# Shaping an antibody interface against a DUF6984 protein

The target is a DUF6984 domain-containing protein from Hymenobacteraceae, and the sequence shown may be just one domain of it. The binding site spans several strands and their neighbouring loops, mixing acidic side chains with exposed hydrophobic ones. All structures and outcomes here are computed, not measured, so the predicted effects on binding may be mistaken.

Target sequence: MTKRPIKEQELNLVKHLLQLTSKLNFDLTKFTTVIELEDGGMGSIRFINNKPARVYGTDLVQVEYIDEDKVPVLITVTIGNHQELFELEFWKVDFGKLLRNPNPSEITIKN

Starting antibody Fv: VH: QVQLVQSGAELKKPGASVKLSCKASGYTFTLYHISWVKQATGQGLEWIGEIHPEDGERYYNEKFKGRATLTADKSTSTAYMELRSLRSEDSAVYFCARSFMKYALDIWGTGTTVTVSS VL: DIQMTQSPSSLSASVGDRVTITCKASDHHIAPAAWYQQKPGQAPRLLISGTSYLMTGVPSRFSGSGTGKDYTLTISSLQPEDFATYYCQQVTPRSATFGGGTKVEIK

Predicted structure:
Amino acid sequence: MTKRPIKEQELNLVKHLLQLTSKLNFDLTKFTTVIELEDGGMGSIRFINNKPARVYGTDLVQVEYIDEDKVPVLITVTIGNHQELFELEFWKVDFGKLLRNPNPSEITIKN
Amino acid sequence: QVQLVQSGAELKKPGASVKLSCKASGYTFTLYHISWVKQATGQGLEWIGEIHPEDGERYYNEKFKGRATLTADKSTSTAYMELRSLRSEDSAVYFCARSFMKYALDIWGTGTTVTVSS
Amino acid sequence: DIQMTQSPSSLSASVGDRVTITCKASDHHIAPAAWYQQKPGQAPRLLISGTSYLMTGVPSRFSGSGTGKDYTLTISSLQPEDFATYYCQQVTPRSATFGGGTKVEIK
């Protein structure tokens, strides 16, 4: 998988989601390299670091976005087994491709 | 067409092991997770665990941790579940199912019946 | 432990009846639910994803909803092909948990 810099839209979304929880402070200048996950075009990314044997740990925050075709997309920031930012996940509930990347203003808080 | 084809029925004695297979076709195998689900006769569905074939990342239901081992072979698009130290309560139909990570299971295999008897 | 308490465990109904099945999550963590239909000798079939989204090919008489920890599957007018066992599933951060199932039988 090919490493790349995080996109500005991705970083802005992560910042927005982290502010909703307020429980953890991350130095986002340290989470600038990502890989794209092969998720069928949903747009999920994994934050890259040098820690060994990284695996999913837990969900930190989850929100909803309604895509252009009116299908809900769950957006989740996850934490790895070393308590570090792990992934920004997009799950479109019909398993379809994400048609448009959300801006923070397009996010609805799940009740 | 998207399919998950499972191996045939297994008859085992207590204490033995079984390794079940789940061959995927019609989609990119490494794109999705494979979950395994147990259903004993007349009972409900019980999630065993899941594997992401691309990197081998695995998660287990605590009830099965230590006895179940999930593996995947990318070259053959096949997922496997090994269950060790079989007991009579392990007699069940075992399904594999396609999922995106920990979310809903959209395509299911046909199931493999495992019977454990002395 | 996260549990899904599904009720009723069984019900008898006639063709044309409105059927309601409920699941209640035990965990304070709120997550989307999925609903599955299973007929004897078959694998489960995903009906509803993300609490309320109907999967392609599922008849519009099926609907799902959720408020707080409570999730509902409704069949607005039961048809002969709907006699089956139904399962809810909560999607959680670390596991998938199924409800105990609801067997819908012909009256």

Binder residues are marked HC (heavy chain) or LC (light chain), and unmarked residues belong to the target. Numbering is sequential along each chain and follows no antibody scheme.

At the start, the heavy chain's CDR-H3 lies against acidic D59 and E89 and aromatic W91 and F95. CDR-H1 meets E38 and D39, CDR-H2 and CDR-L3 reach Y56, and CDR-L2 rests near V93. Each step mutates the incumbent, the best design so far, and is judged against it.

## Step 1: HC Y59N and HC Y103F

HC Y59, in CDR-H2, packs against Y56 and hydrogen-bonds to its backbone. HC Y103, in CDR-H3, lies on W91 and hydrogen-bonds to Q62, T76 and E89. With both replaced, the modelled interface deteriorates.

The variant cannot be placed on the target with confidence, so its contacts are unknown. Losing a ring at one position or a hydroxyl at the other could be responsible. The starting design remains the incumbent.

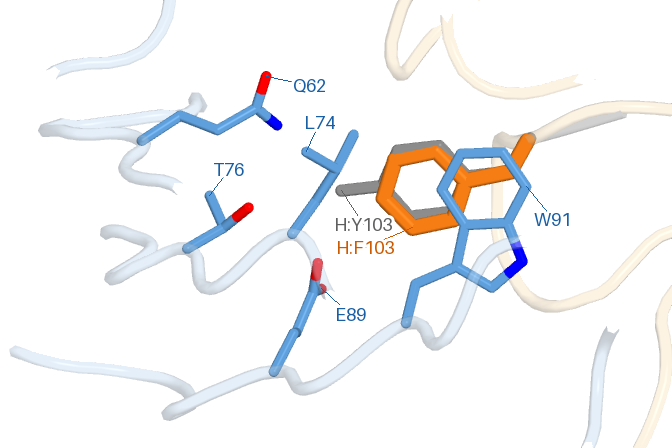
HC Y103F beside target Q62, L74, T76, E89 and W91, with the old side chain gray, the new one orange and target residues blue. The close-ups each come from a single predicted structure, whose polar contacts are dashed; the discussion ignores those that don't recur across predictions.

## Step 2: LC P93G

LC P93, in CDR-L3, packs against Y56 and hydrogen-bonds to it through its own backbone. With glycine here, the modelled interface improves, and the mutation is kept.

Glycine hardly reaches Y56, but contacts shift elsewhere. HC L31 gains a backbone-to-backbone hydrogen bond with G40, while HC Y32 packs on G40 and bonds to the F95 backbone. HC K102 loses its salt bridges to D59 and E89, and LC M55 leaves F95. Removing proline's rigid ring may let the antibody settle with CDR-H1 better seated.

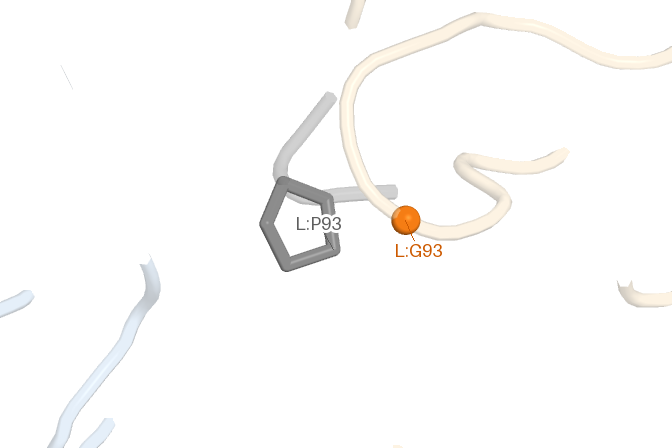
LC P93G, with the old binder laid onto the new pose and no target residue close enough to draw.

## Step 3: HC Y59W

Tryptophan replaces the tyrosine that packs on Y56 and bonds to its backbone. The modelled interface is essentially unchanged, so the incumbent stays.

HC W59 packs against V55 instead. The new hydrophobic contact may offset those given up.

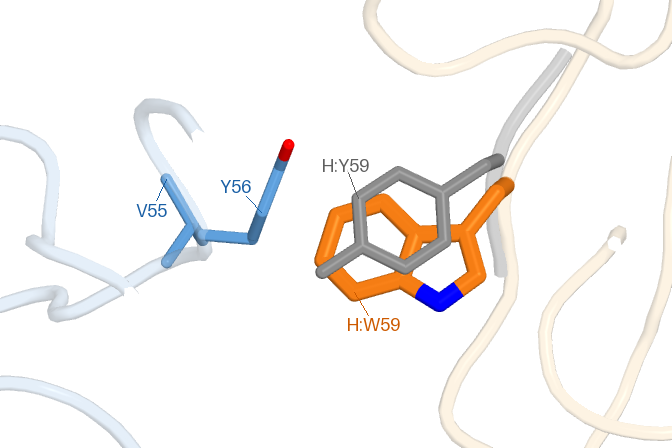
HC Y59W with target V55 and Y56.

## Step 4: LC G50A

LC G50, in CDR-L2, only grazes W91 and V93. Adding a methyl group makes the modelled interface deteriorate, and glycine is retained.

The alanine packs on W91 and V93, and LC M55 returns to F95. However, HC L31 and HC Y32 lose their contacts with G40, and HC H52 loses a hydrogen bond to the E38 backbone. The methyl probably acts as a wedge, making local contact while displacing the heavy chain.

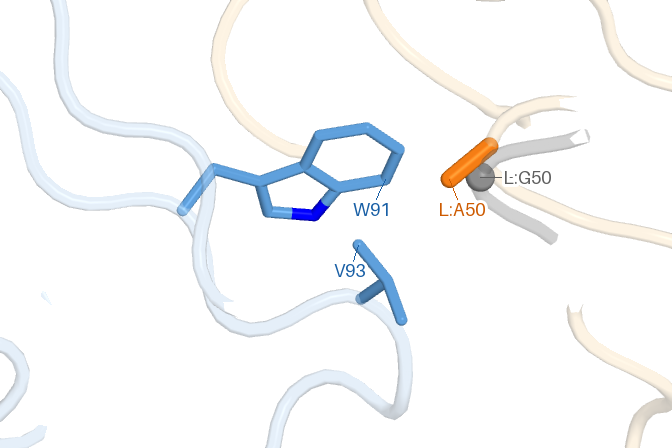
LC G50A with target W91 and V93.

## Step 5: HC M101K

HC M101, in CDR-H3, packs against E89. On changing it to lysine, the modelled interface improves greatly, and the variant becomes the incumbent.

HC K101 still packs on E89 and now forms salt bridges with E87 and E89, while HC K102 regains its bridge to D59. Lysine resembles methionine in its long, flexible chain but ends in a positive charge, which likely suits these acids much better.

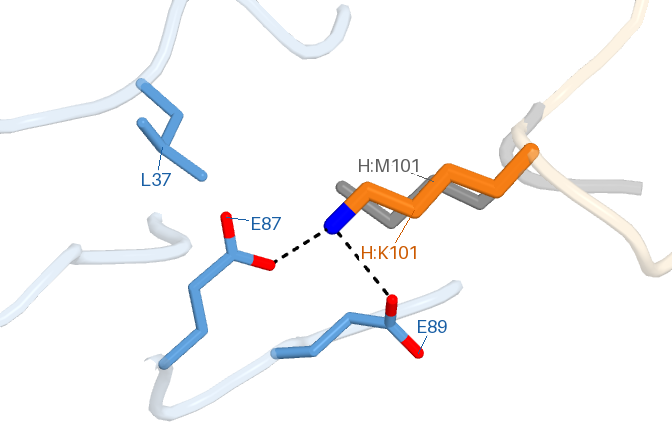
HC M101K with target L37, E87 and E89.

## Step 6: HC F100K

The neighbouring HC F100 nestles among D39, M42, E89, F90, W91 and F95. Here lysine causes the modelled interface to deteriorate, and it is discarded.

HC K100 bonds to the F95 backbone but packs only on M42 and F95. Although HC K101 gains contact with W91, CDR-H1 loses its hold on G40 and the F95 backbone. Despite the nearby acids, this pocket seems to need a broad ring that a slender, charged chain cannot replace.

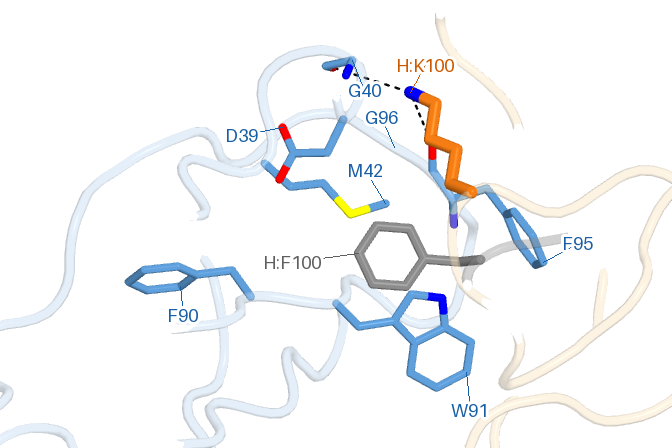
HC F100K with target residues including M42, F90, W91 and F95.

## Step 7: HC T30V and LC G50D

HC T30, in CDR-H1, makes only glancing contact with E38, as LC G50 does with W91 and V93. The modelled interface deteriorates severely, and neither mutation is kept.

No reliable pose emerges. Since even alanine is unfavourable at LC position 50, a larger, charged aspartate is the likelier cause, though the valine's share is unknown.

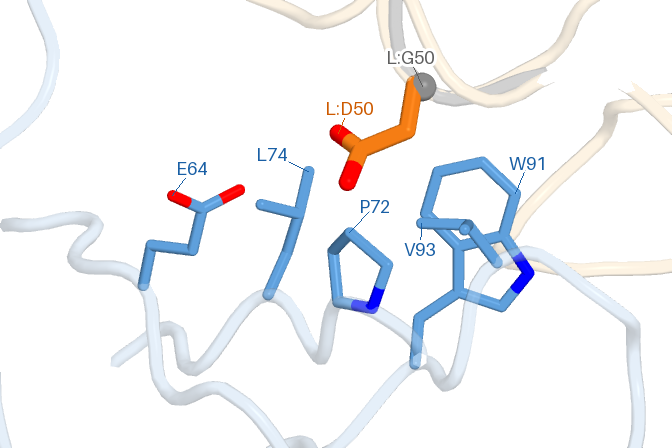
LC G50D, with the variant laid onto the earlier design's pose, near target E64, P72, L74, W91 and V93.

## Step 8: HC Y32F and HC L105R

HC Y32 packs on G40 and F95 and bonds to the F95 backbone, while HC L105, in CDR-H3, just brushes F95. The pair leaves the modelled interface about level and is not adopted.

Phenylalanine keeps the packing without the hydrogen bond, and arginine stays at the margin of F95. Unless the effects cancel, the tyrosine hydroxyl contributes little.

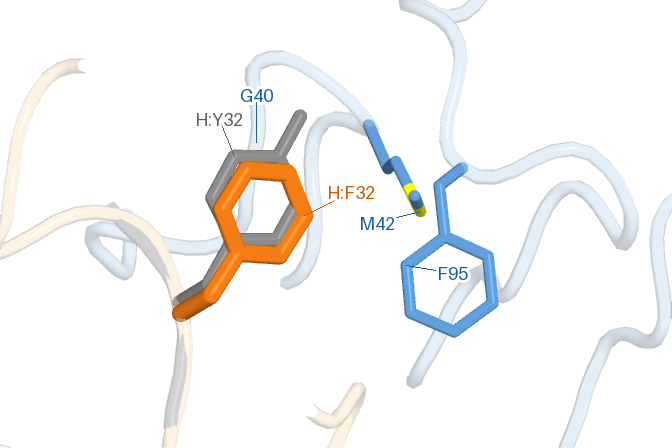
HC Y32F with target G40, M42 and F95.

## Step 9: HC F100Y

This mutation adds a hydroxyl to the ring held among M42, W91, F95 and their neighbours. The modelled interface holds steady, and phenylalanine stays.

HC Y100 preserves the packing and adds hydrogen bonds to S44 and the F90 backbone. These may merely repay the cost of taking the hydroxyl out of water.

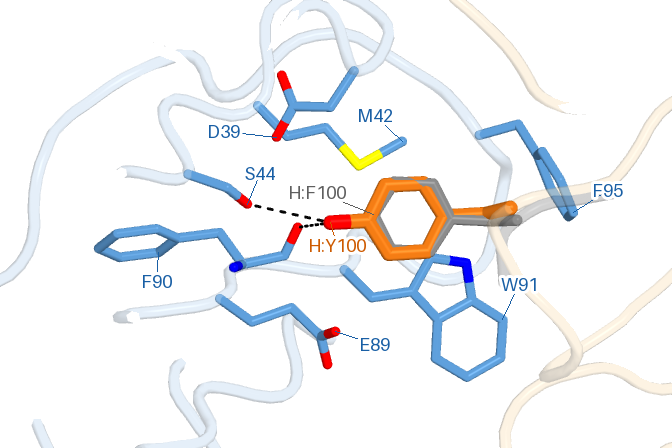
HC F100Y with target residues including M42, S44, F90, W91 and F95.

## Step 10: HC L31D and HC Y103R

HC L31 packs on E38 and G40, with a backbone hydrogen bond to G40. HC Y103 now bonds to Q62 and E89 and packs on E89 and W91. Together, the mutations make the modelled interface improve, and both are carried forward.

HC R103 keeps that packing and forms salt bridges with D59 and E89, while HC K102 releases D59. HC D31 retains the G40 contacts but brings a like charge close to E38. Elsewhere, HC Y59 gains V55, HC F100 leaves D39, and LC R94 trades packing on Y56 for a bond to its backbone. Arginine's fit to the acids is the more plausible benefit, but neither mutation is tested alone.

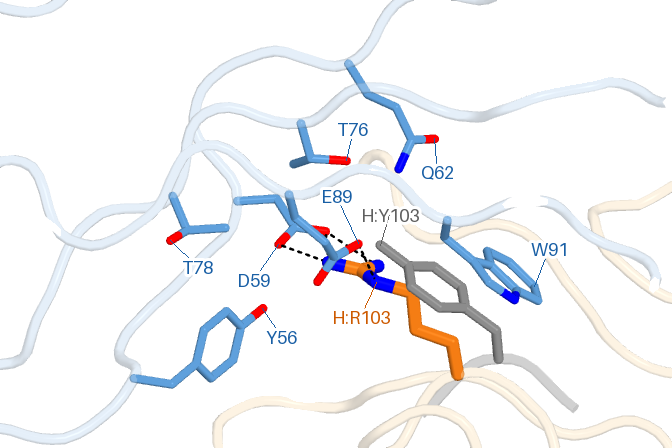
HC Y103R with target residues including D59, Q62, E89 and W91.

## Step 11: HC Y59F and HC L105M

HC Y59 packs on V55 and Y56 and bonds to the Y56 backbone, while HC L105 skims F95. Little changes in the modelled interface, and the incumbent stands.

HC F59 touches only V55, and methionine remains peripheral. HC K101 and HC R103 no longer pack on E89. As with tryptophan, an aromatic ring at HC position 59 appears sufficient without the hydrogen bond.

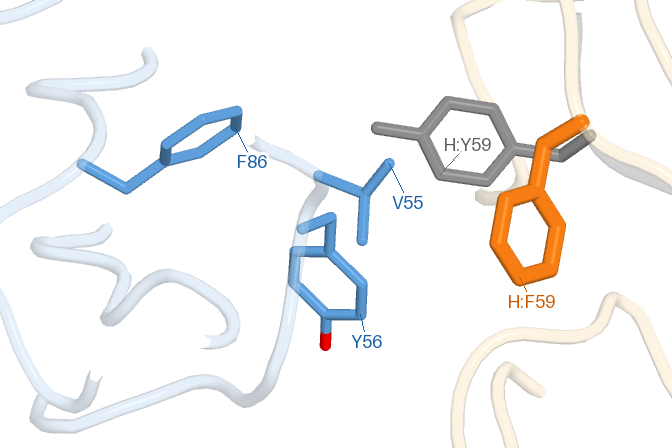
HC Y59F with target V55, Y56 and F86.

## Step 12: HC D106W and LC R94Y

HC D106, in CDR-H3, packs against F95, and LC R94, in CDR-L3, bonds to the Y56 backbone. With aromatic residues at both, the modelled interface deteriorates sharply, and the pair is dropped.

Tryptophan packs on F95 and tyrosine on Y56. HC F100 regains D39 but loses M42, and packing also lapses between HC Y32 and F95 and between HC R103 and E89. Added bulk may disturb the heavy-chain loops, though the blame cannot be assigned to either mutation.

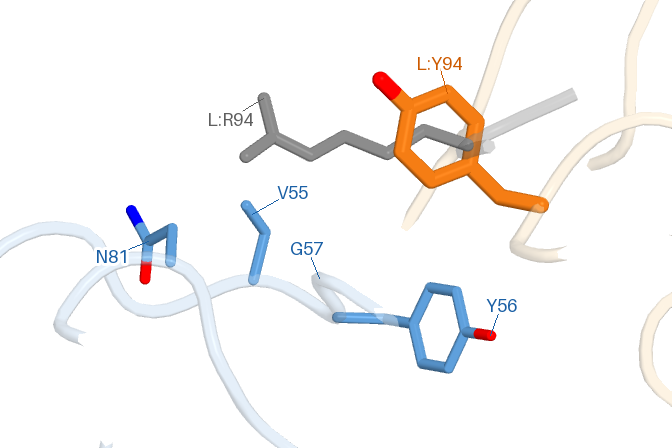
LC R94Y with target V55, Y56, G57 and N81.

## Step 13: HC A104M

HC A104, in CDR-H3, sits against W91 and F95. The modelled interface deteriorates steeply with methionine, so alanine remains.

Methionine touches the same rings. HC Y59 loses V55 and HC R103 stops packing on E89, while HC F100 gains D39 and LC R94 packs on Y56. These shifts suggest that the longer side chain crowds a space alanine already fills.

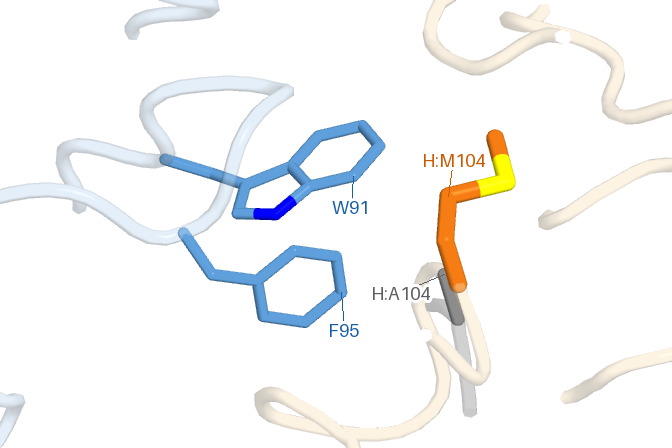
HC A104M with target W91 and F95.

## Step 14: HC L105T and LC S49A

HC L105 lies at the edge of F95. LC S49, a framework residue, packs on V93 and bonds to its backbone. The result is a comparable modelled interface, and neither mutation is retained.

Threonine barely reaches F95, and alanine packs on W91 instead of V93. Packing of HC K101 on E89 and LC M55 on D94 disappears. The serine's hydrogen bond seems dispensable in this combination.

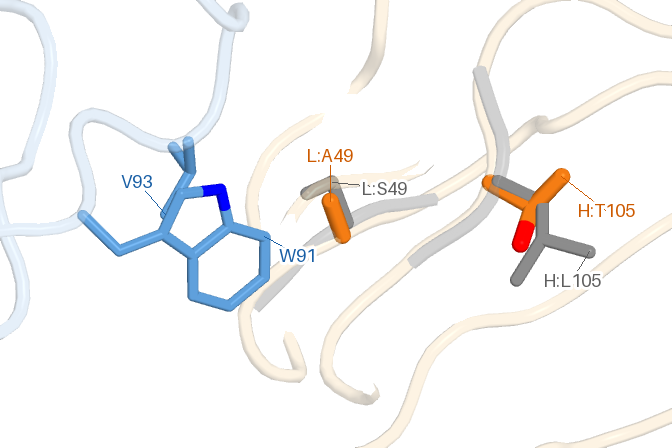
LC S49A and HC L105T with target W91 and V93.

## Step 15: HC D106N and LC R94T

The aspartate against F95 becomes asparagine, and the arginine bonded to the Y56 backbone becomes threonine. The modelled interface neither gains nor loses appreciably, leaving the incumbent in place.

Asparagine still packs on F95, threonine rests on G57, and HC R103 loses its packing on E89. Neither original charge appears essential, which fits bulk being the problem in step 12.

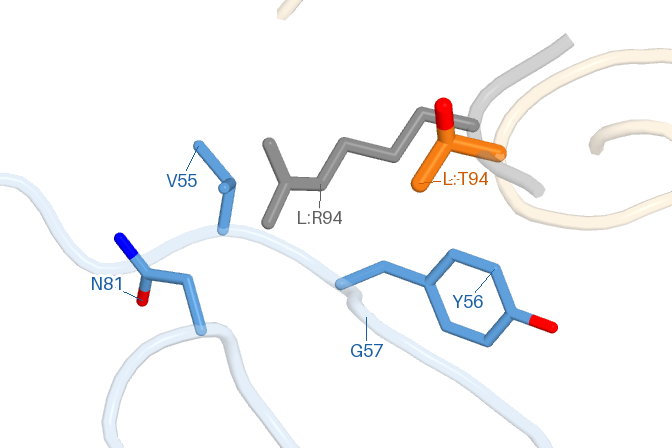
LC R94T with target V55, Y56, G57 and N81.

## Step 16: HC L105G

Glycine removes the leucine side chain, which scarcely touches F95. The modelled interface deteriorates drastically, and leucine is kept.

Contact at this position remains marginal, but HC R103 loses its salt bridge to D59 and its packing on E89. HC Y59 leaves V55, while HC F100 regains D39. Arginine, methionine and threonine are all tolerated here in paired mutations, so having a side chain probably helps hold CDR-H3 in shape.

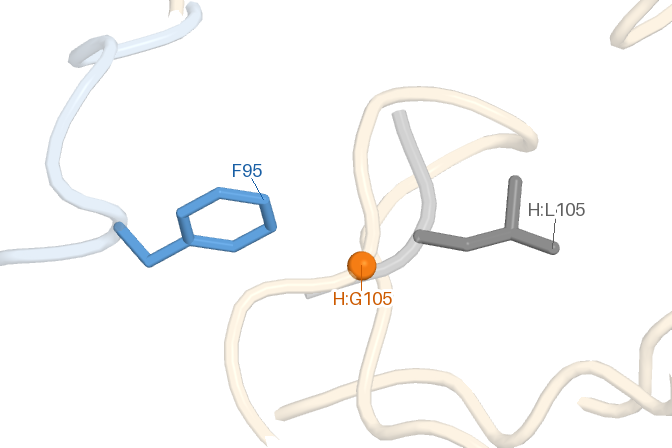
HC L105G with target F95.

## Step 17: HC E54A and LC R94T

HC E54, in CDR-H2, packs on E38, and LC R94 bonds to the Y56 backbone. The modelled interface comes out much the same, and the incumbent is unchanged.

Alanine still touches E38, and threonine packs on Y56. Removing an acid beside E38 might be expected to help, and the contacts do not explain why no gain appears.

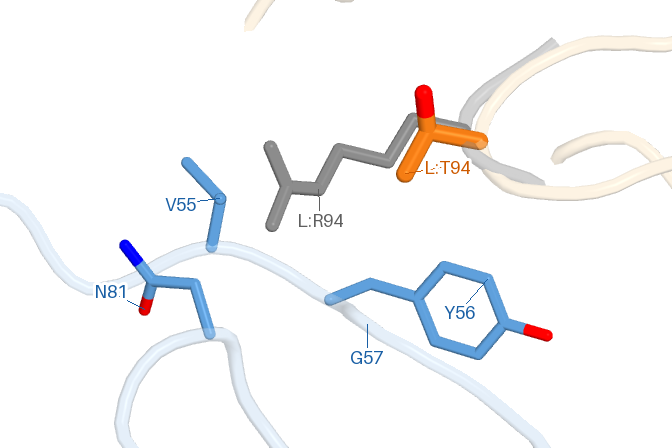
LC R94T near target V55, Y56, G57 and N81.

## The best design

The best design is the one from step 10, carrying HC L31D, HC M101K, HC Y103R and LC P93G. Its modelled interface is confidently placed and much improved over the start.

Final sequence: VH: QVQLVQSGAELKKPGASVKLSCKASGYTFTDYHISWVKQATGQGLEWIGEIHPEDGERYYNEKFKGRATLTADKSTSTAYMELRSLRSEDSAVYFCARSFKKRALDIWGTGTTVTVSS VL: DIQMTQSPSSLSASVGDRVTITCKASDHHIAPAAWYQQKPGQAPRLLISGTSYLMTGVPSRFSGSGTGKDYTLTISSLQPEDFATYYCQQVTGRSATFGGGTKVEIK

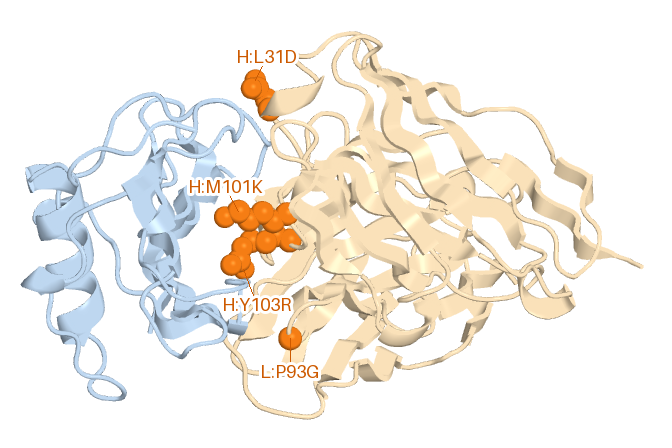
The whole final complex, with the target pale blue, the binder pale orange and side chains that differ from the start as orange spheres.

## What this target wants from a binder

The predictions favour a CDR-H3 that matches both the acidic and the hydrophobic parts of the site. Long, positive side chains suit D59, E87 and E89. Lysine at HC position 101 is the clearest case, while arginine at HC position 103 is supported only together with HC L31D. HC position 100 needs phenylalanine or tyrosine against M42, W91 and F95, and HC position 104 does better with alanine than with methionine.

Around this core, the models favour CDR-H1 seated on G40, glycine at LC positions 50 and 93, and an aromatic ring at HC position 59 near V55. Adding or removing individual hydroxyl hydrogen bonds often makes little predicted difference.

The changes to avoid are lysine in the aromatic pocket, extra bulk against W91, glycine at HC position 105, and large rings placed together at HC position 106 and LC position 94. In these models, a new local contact is worth having only if the rest of the interface stays seated.